Client: The target is a four helix bundle protein from Gemmatimonadota: MGDFRKLVAWQEAKRLAVLSRDAISTLPRDEAFALGAQWRRAAYSVSLNIAEGATQSSPRQFRRYLEIAKGSLDELQGVLELAEALGYVSGTRLSELRLARTHCARLVTGLTRRIAALSGNASPRNASSGNR

The starting antibody Fv, numbered sequentially along its heavy (HC) and light (LC) chains, is: VH: QVQLQESGPGLVKPSQTLSLTCSFSGFSLSTSVYNVGWIRQPSGKGLEWLAHIYSDDSKAYNPSLKSRLTISKDTSKNQVSLKITSVTAADTAVYFCAHNTEYHLEFEYWGQGTLVTVSS VL: DIQMTQSTSSLSASVGDRVTITCRASQSIDDLLNWYQQKPGKAVKLLIYKADELQSGVPSRFSGSGSGTDYTLTISSLQQEDFATYFCQQSYELPLTFGQGTKLEIK

This is the structural model for those sequences.
Amino acid sequence: MGDFRKLVAWQEAKRLAVLSRDAISTLPRDEAFALGAQWRRAAYSVSLNIAEGATQSSPRQFRRYLEIAKGSLDELQGVLELAEALGYVSGTRLSELRLARTHCARLVTGLTRRIAALSGNASPRNASSGNR
Amino acid sequence: QVQLQESGPGLVKPSQTLSLTCSFSGFSLSTSVYNVGWIRQPSGKGLEWLAHIYSDDSKAYNPSLKSRLTISKDTSKNQVSLKITSVTAADTAVYFCAHNTEYHLEFEYWGQGTLVTVSS
Amino acid sequence: DIQMTQSTSSLSASVGDRVTITCRASQSIDDLLNWYQQKPGKAVKLLIYKADELQSGVPSRFSGSGSGTDYTLTISSLQQEDFATYFCQQSYELPLTFGQGTKLEIK
């Protein structure tokens, strides 16, 4: 396994974490231990799981960590929708967060598919659903 | 529609600081999402990535030159700048700025480049 | 760092020829490979991204293929305006790195 710090996927996940921290800092105090805590956990989980997975000795274990990172990215999509609906984020800040999350999701999904192919865990269902 | 234009000093003496500017038209640094990179090409050699800056002011640098590089933006002037300190003859190159309208690292739009020569 | 190698530095061909330019990465880069065209006095032009995706406005005679460490740019029927230098670039790891280029010249 290589140095995770060199991975573009990890660099982009780190950037998403910083964007999230900055946005979380603008939330009302009442949200610090509510939405803010859930948001922070999901955002940090992306980069931390990419890093942990990259240090594993097997592609199968790397893939498990990437699936966790993907789940956190899906949660962040919901967090951003909720934050917009509650009026906490809008405009350029929201656009940057959405694009950063989507970029990370694309990179993690691509890496997961490549790792799955290397481990031989790709299935006919995965091959037939590659059009999604 | 997006156009980039590099400007630089042309000639710089060794040990001085090289300052480069990329000016944009058809695109606003104050209201848009982007990634802007600097790439150089020494005479008769390949392309070398130096740095890039995102619209959120996040930055990345080539580790081989990181201590000498500073990338920044001035959204009021619609410009991105690169500084290289302590230049030597090895820094003689054509310098390009390049841009993606999102955060991606395939560079869609490039300037035409500006030659910088480091000579006594 | 990931080294990108274009084994041919110069290639001669005639209008109408099918031309293949190769690029090899020192490790797998998961199709995160871009192709660029450079002509003197003109801005560098993105042709292909993600190994095989054609950039908008690029003629369909250009195509990309490959996976893992080995990638290919193909021009199916060479035109006069295609004489240029072609570079590959990986976006899998930092630093971003380019191949040294393949200059395509008139035979």

Consultant: All structures and binding changes here are computed predictions, not laboratory measurements.

Client: LC Ser28 grazes target Arg114. How does LC p.Ser28Gly rank against the start?

Consultant: The start is predicted to bind more strongly, and stays. The variant has no reliable pose; glycine may loosen the loop.

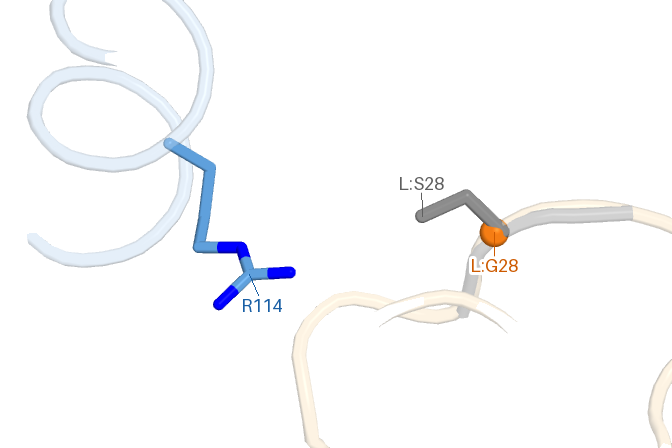
LC p.Ser28Gly is overlaid on the earlier pose near target Arg114, with the old side chain gray, the new orange and target residues blue. Each close-up shows one of several predicted models, with close polar atoms joined by dashes; only those that persist from model to model count as bonds in the text.

Client: HC Ala60 makes no steady contact. Explain how HC p.Ala60Arg changes binding.

Consultant: It greatly boosts predicted binding and becomes the running best. Arginine hydrogen-bonds to target Gln11's side chain and backbone, while HC Val33 and Asp56 gain contacts around target Glu96. Its reach probably outweighs repulsion from nearby target Lys14.

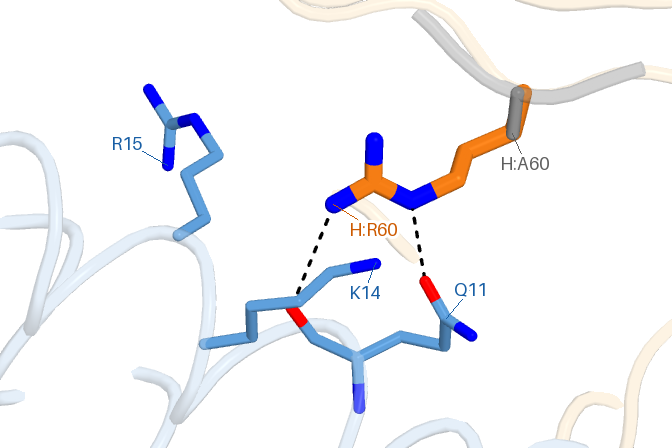
HC p.Ala60Arg is shown with target Gln11, Lys14 and Arg15.

Client: Does HC p.Thr31His + HC p.Tyr54Asp make a stronger partner? The threonine brushes target Thr92; the tyrosine hydrogen-bonds to target Glu12 and rests against it and Arg15.

Consultant: No, a far weaker one is predicted, with no dependable pose. Aspartate may repel target Glu12, though either substitution could be responsible.

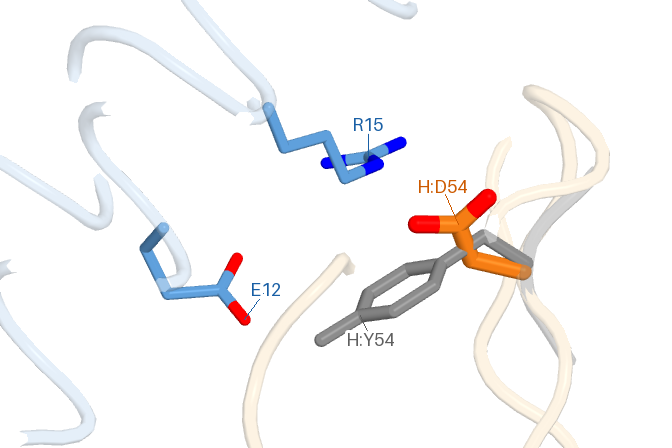
HC p.Tyr54Asp is overlaid on the earlier pose beside target Glu12 and Arg15.

Client: LC Ser91 just reaches target Val8. How does LC p.Ser91Asp change affinity?

Consultant: Predicted affinity falls sharply. No clear pose emerges, but a charge beside that hydrophobic valine is plausibly costly.

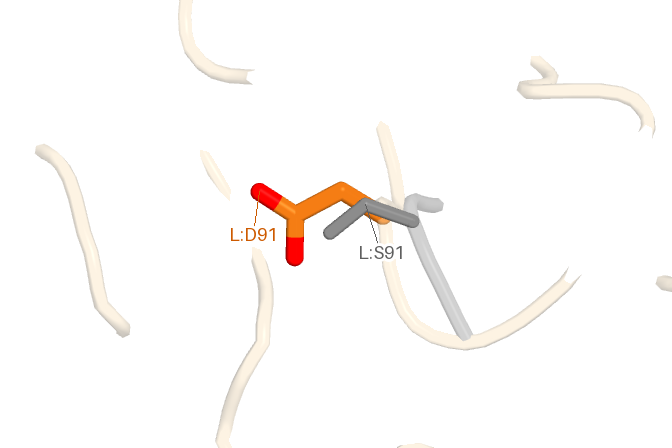
LC p.Ser91Asp is shown in close-up.

Client: Rank HC p.Tyr54Thr + LC p.Tyr92Phe against the running best. HC Tyr54 meets target Glu12 and Arg15; LC Tyr92 lies against target Leu7 and Leu111, sharing a backbone hydrogen bond with Val8.

Consultant: The running best is modelled as far stronger. The variant's placement is uncertain. Threonine may be too short for target Glu12, and phenylalanine lacks a hydroxyl; this round cannot separate those effects.

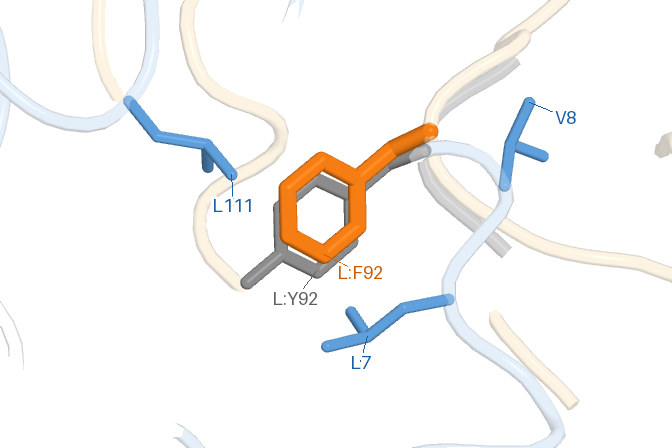
LC p.Tyr92Phe is overlaid on the earlier pose with target Leu7, Val8 and Leu111.

Client: What does LC p.Asp30Gly + LC p.Leu32Gln do to binding? The aspartate sits against target Leu111 and Arg114, the leucine against target Leu107.

Consultant: It boosts predicted binding, and both carry forward. Glycine only skims target Arg114, and glutamine target Leu107, but LC Ser28 and Tyr92 now engage that arginine. Perhaps the loop settles better, offsetting lost HC hydrogen bonds to target Glu96 and the Gln11 backbone. Neither substitution earns sole credit.

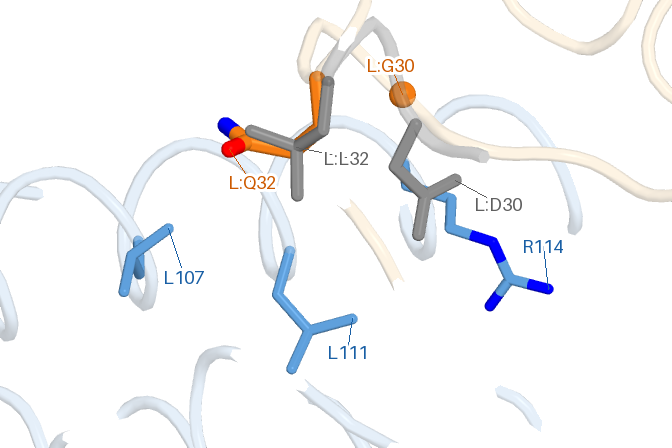
LC p.Asp30Gly + LC p.Leu32Gln is shown with target Leu107, Leu111 and Arg114.

Client: Is HC p.Tyr54Gln + HC p.Tyr103Lys a stronger partner? HC Tyr54 still holds target Glu12 and Arg15; HC Tyr103 touches target Arg15, Glu96, Leu99, Ala100 and His103.

Consultant: No, it is predicted to be much weaker. Glutamine keeps target Arg15 but loses Glu12, and lysine merely brushes target His103. The lost hydrogen bond, or added positive charge near target Arg15, could explain it.

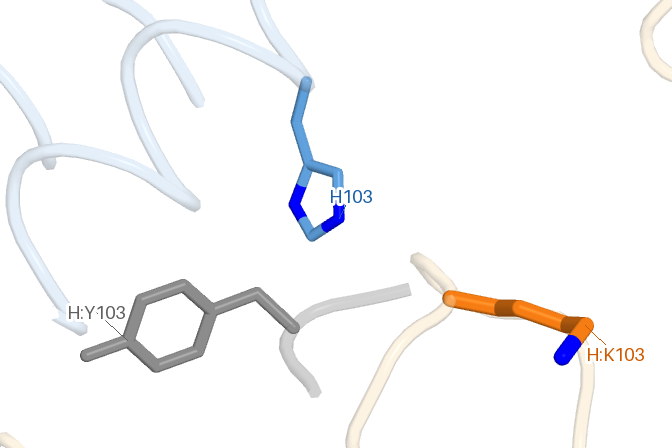
HC p.Tyr103Lys is shown by target His103, with the old binder overlaid on the new pose.

Client: How does HC p.Arg60Lys + LC p.Ser28Thr affect affinity? The arginine hydrogen-bonds to target Gln11, the serine to target Arg114.

Consultant: It is expected to lower it. Lysine still bonds to target Gln11, near the like-charged Lys14, but threonine makes no steady contact and LC Tyr92 releases target Arg114. That release may be the cost, though neither substitution is isolated.

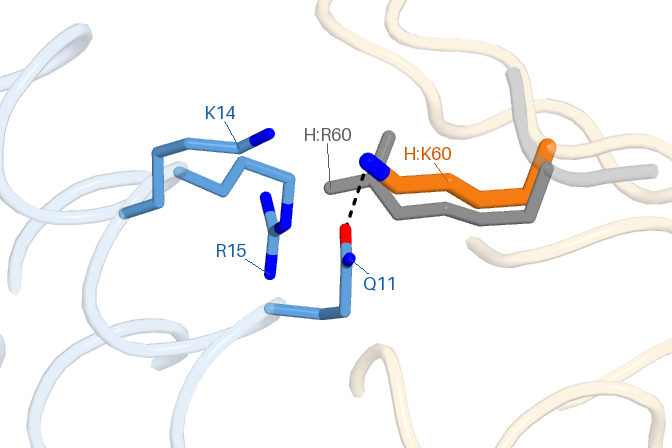
HC p.Arg60Lys is shown with target Gln11, Lys14 and Arg15.

Client: HC Ser55 grazes target Glu96; LC Leu94 pairs backbones with target Lys6 and touches Val8 and Gln11. Which binds more strongly, HC p.Ser55Leu + LC p.Leu94Asp or the running best?

Consultant: The running best, by a wide predicted margin. The variant lacks a trustworthy pose. Aspartate probably suits target Val8 poorly, though the bulkier HC leucine may contribute.

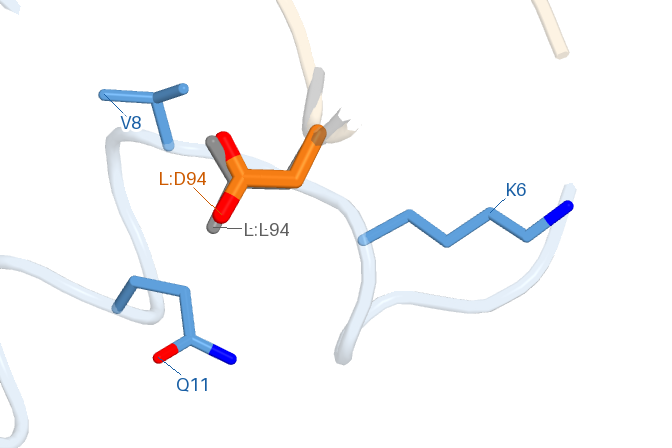
LC p.Leu94Asp is overlaid on the earlier pose with target Lys6, Val8 and Gln11.

Client: Explain the effect of LC p.Tyr92Arg + LC p.Leu94Ile. Both old residues bond to the target backbone around Lys6 to Val8, and the tyrosine also contacts target Leu7, Leu111 and Arg114.

Consultant: It severely erodes predicted binding, leaving no convincing pose. Arginine might repel target Arg114, and isoleucine's branching might disturb the backbone pairing.

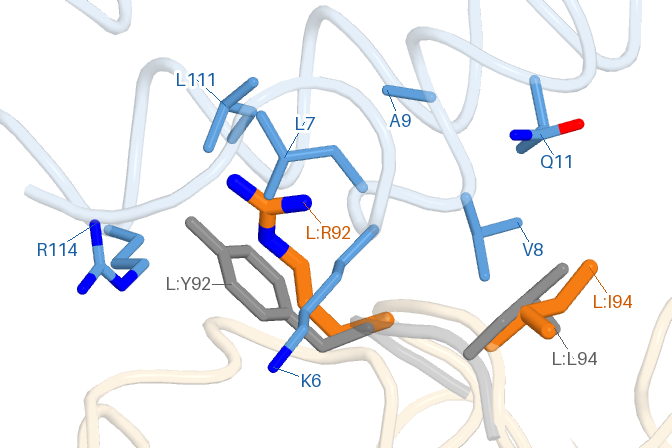
LC p.Tyr92Arg + LC p.Leu94Ile is overlaid on the earlier pose near target Lys6, Leu7, Val8, Leu111 and Arg114.

Client: Does HC p.Val33Pro + HC p.His104Lys give a stronger partner? The valine contacts target Glu96 and Leu99, the histidine target His103 and Arg106.

Consultant: No, a far weaker one in the predictions. Proline retains target Leu99, while lysine loses histidine's packing and sits near target Arg106. Repulsion is plausible, but proline could share the blame.

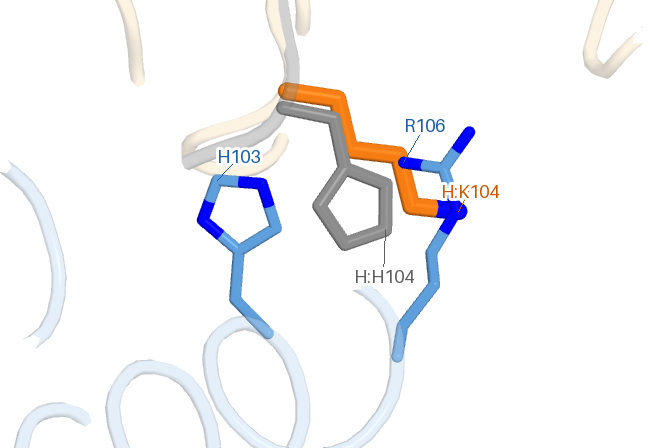
HC p.His104Lys is shown with target His103 and Arg106.

Client: HC Thr101 has no stable contact. How does HC p.Thr101Pro change affinity?

Consultant: Predicted affinity is about unchanged, so the running best stays. Proline also sits clear of the target, and losing LC Asp31's salt bridge to target Arg113 apparently costs little.

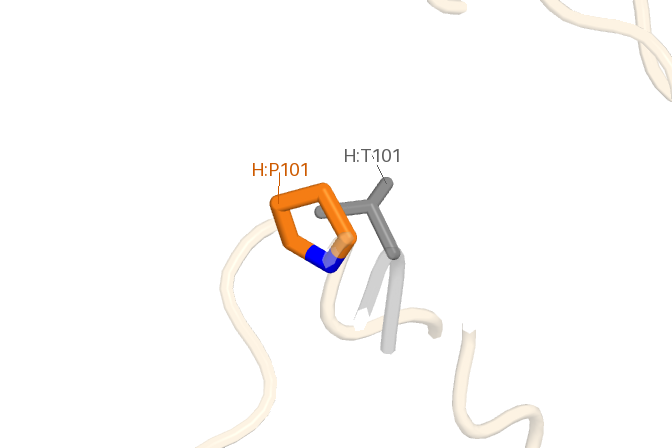
HC p.Thr101Pro is shown in close-up.

Client: Rank HC p.Tyr54Leu, which replaces the ring against target Glu12 and Arg15.

Consultant: The running best is predicted to bind more strongly. Leucine keeps target Arg15 but loses Glu12, suggesting that hydrophobic bulk cannot replace tyrosine's ring and hydrogen-bonding hydroxyl.

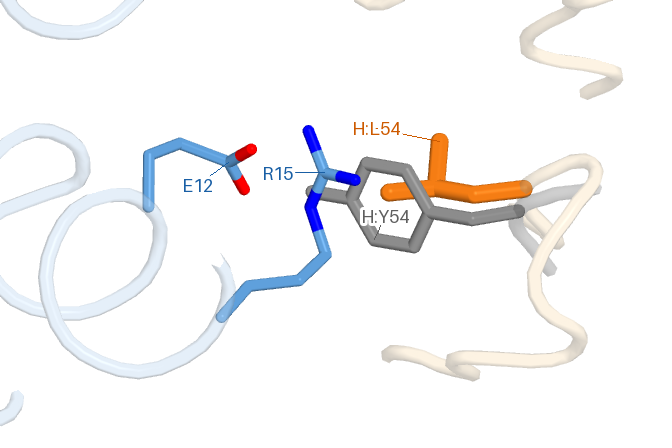
HC p.Tyr54Leu is shown with target Glu12 and Arg15.

Client: What does HC p.Asn35Val + HC p.Thr101Pro do to binding? Neither old residue steadily touches the target.

Consultant: It boosts modelled binding, and both carry forward. Valine makes no steady contact and proline only grazes target Leu99, so contacts do not explain the gain. Proline alone is neutral, which points to valine or the combination.

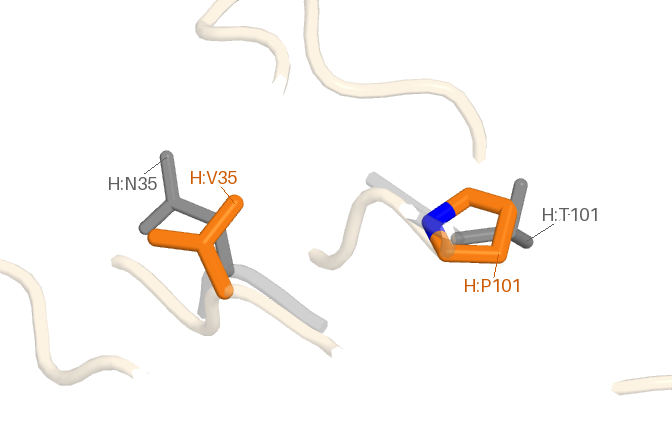
HC p.Asn35Val + HC p.Thr101Pro is shown in close-up.

Client: Is HC p.Tyr103Pro + LC p.Lys50Tyr a stronger partner? The tyrosine contacts target Arg15, Glu96, Leu99, Ala100 and His103; the lysine leans on target Arg106.

Consultant: No, a roughly equivalent one is predicted, and it is not kept. Proline only skims target Arg15, Leu99 and His103, while the new tyrosine rests on target Arg106. Either the HC ring is dispensable or removing the LC charge may compensate.

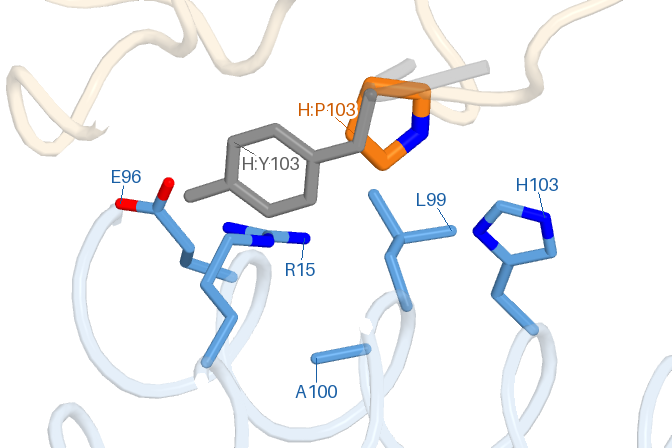
HC p.Tyr103Pro is shown with target Arg15, Glu96, Leu99, Ala100 and His103.

Client: Which design ranks best overall?

Consultant: The one carrying HC p.Asn35Val + HC p.Ala60Arg + HC p.Thr101Pro + LC p.Asp30Gly + LC p.Leu32Gln, predicted to bind far better than the start: VH: QVQLQESGPGLVKPSQTLSLTCSFSGFSLSTSVYVVGWIRQPSGKGLEWLAHIYSDDSKRYNPSLKSRLTISKDTSKNQVSLKITSVTAADTAVYFCAHNPEYHLEFEYWGQGTLVTVSS VL: DIQMTQSTSSLSASVGDRVTITCRASQSIGDQLNWYQQKPGKAVKLLIYKADELQSGVPSRFSGSGSGTDYTLTISSLQQEDFATYFCQQSYELPLTFGQGTKLEIK

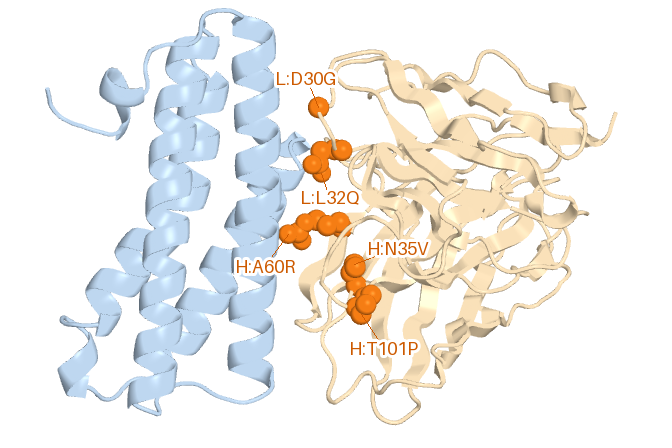
The final complex shows the target pale blue, the binder pale orange and side chains differing from the start as orange spheres.

Client: What does this target want from a binder?

Consultant: The predictions favor long hydrogen-bonding side chains, HC Tyr54 and Arg60, facing target Glu12 and Gln11, with acidic HC Asp56 pairing with target Arg15. HC Val33, Tyr103 and His104 cover the target helix from Ser95 to Arg106, though that tyrosine may be replaceable. Aromatic LC Tyr92 and hydrophobic Leu94 pair backbones with target Val8 and Lys6, while small, polar LC Ser28 helps hold target Arg114. LC Gly30 with Gln32, and HC Val35 with Pro101, are favored as pairs despite little direct contact.

The predictions disfavor replacing HC Tyr54 or LC Ser28, and aspartate at LC 91. Less certainly, because the substitutions come paired, they disfavor aspartate at LC 94 and positive charge at LC 92, HC 103 or HC 104, each near a target arginine.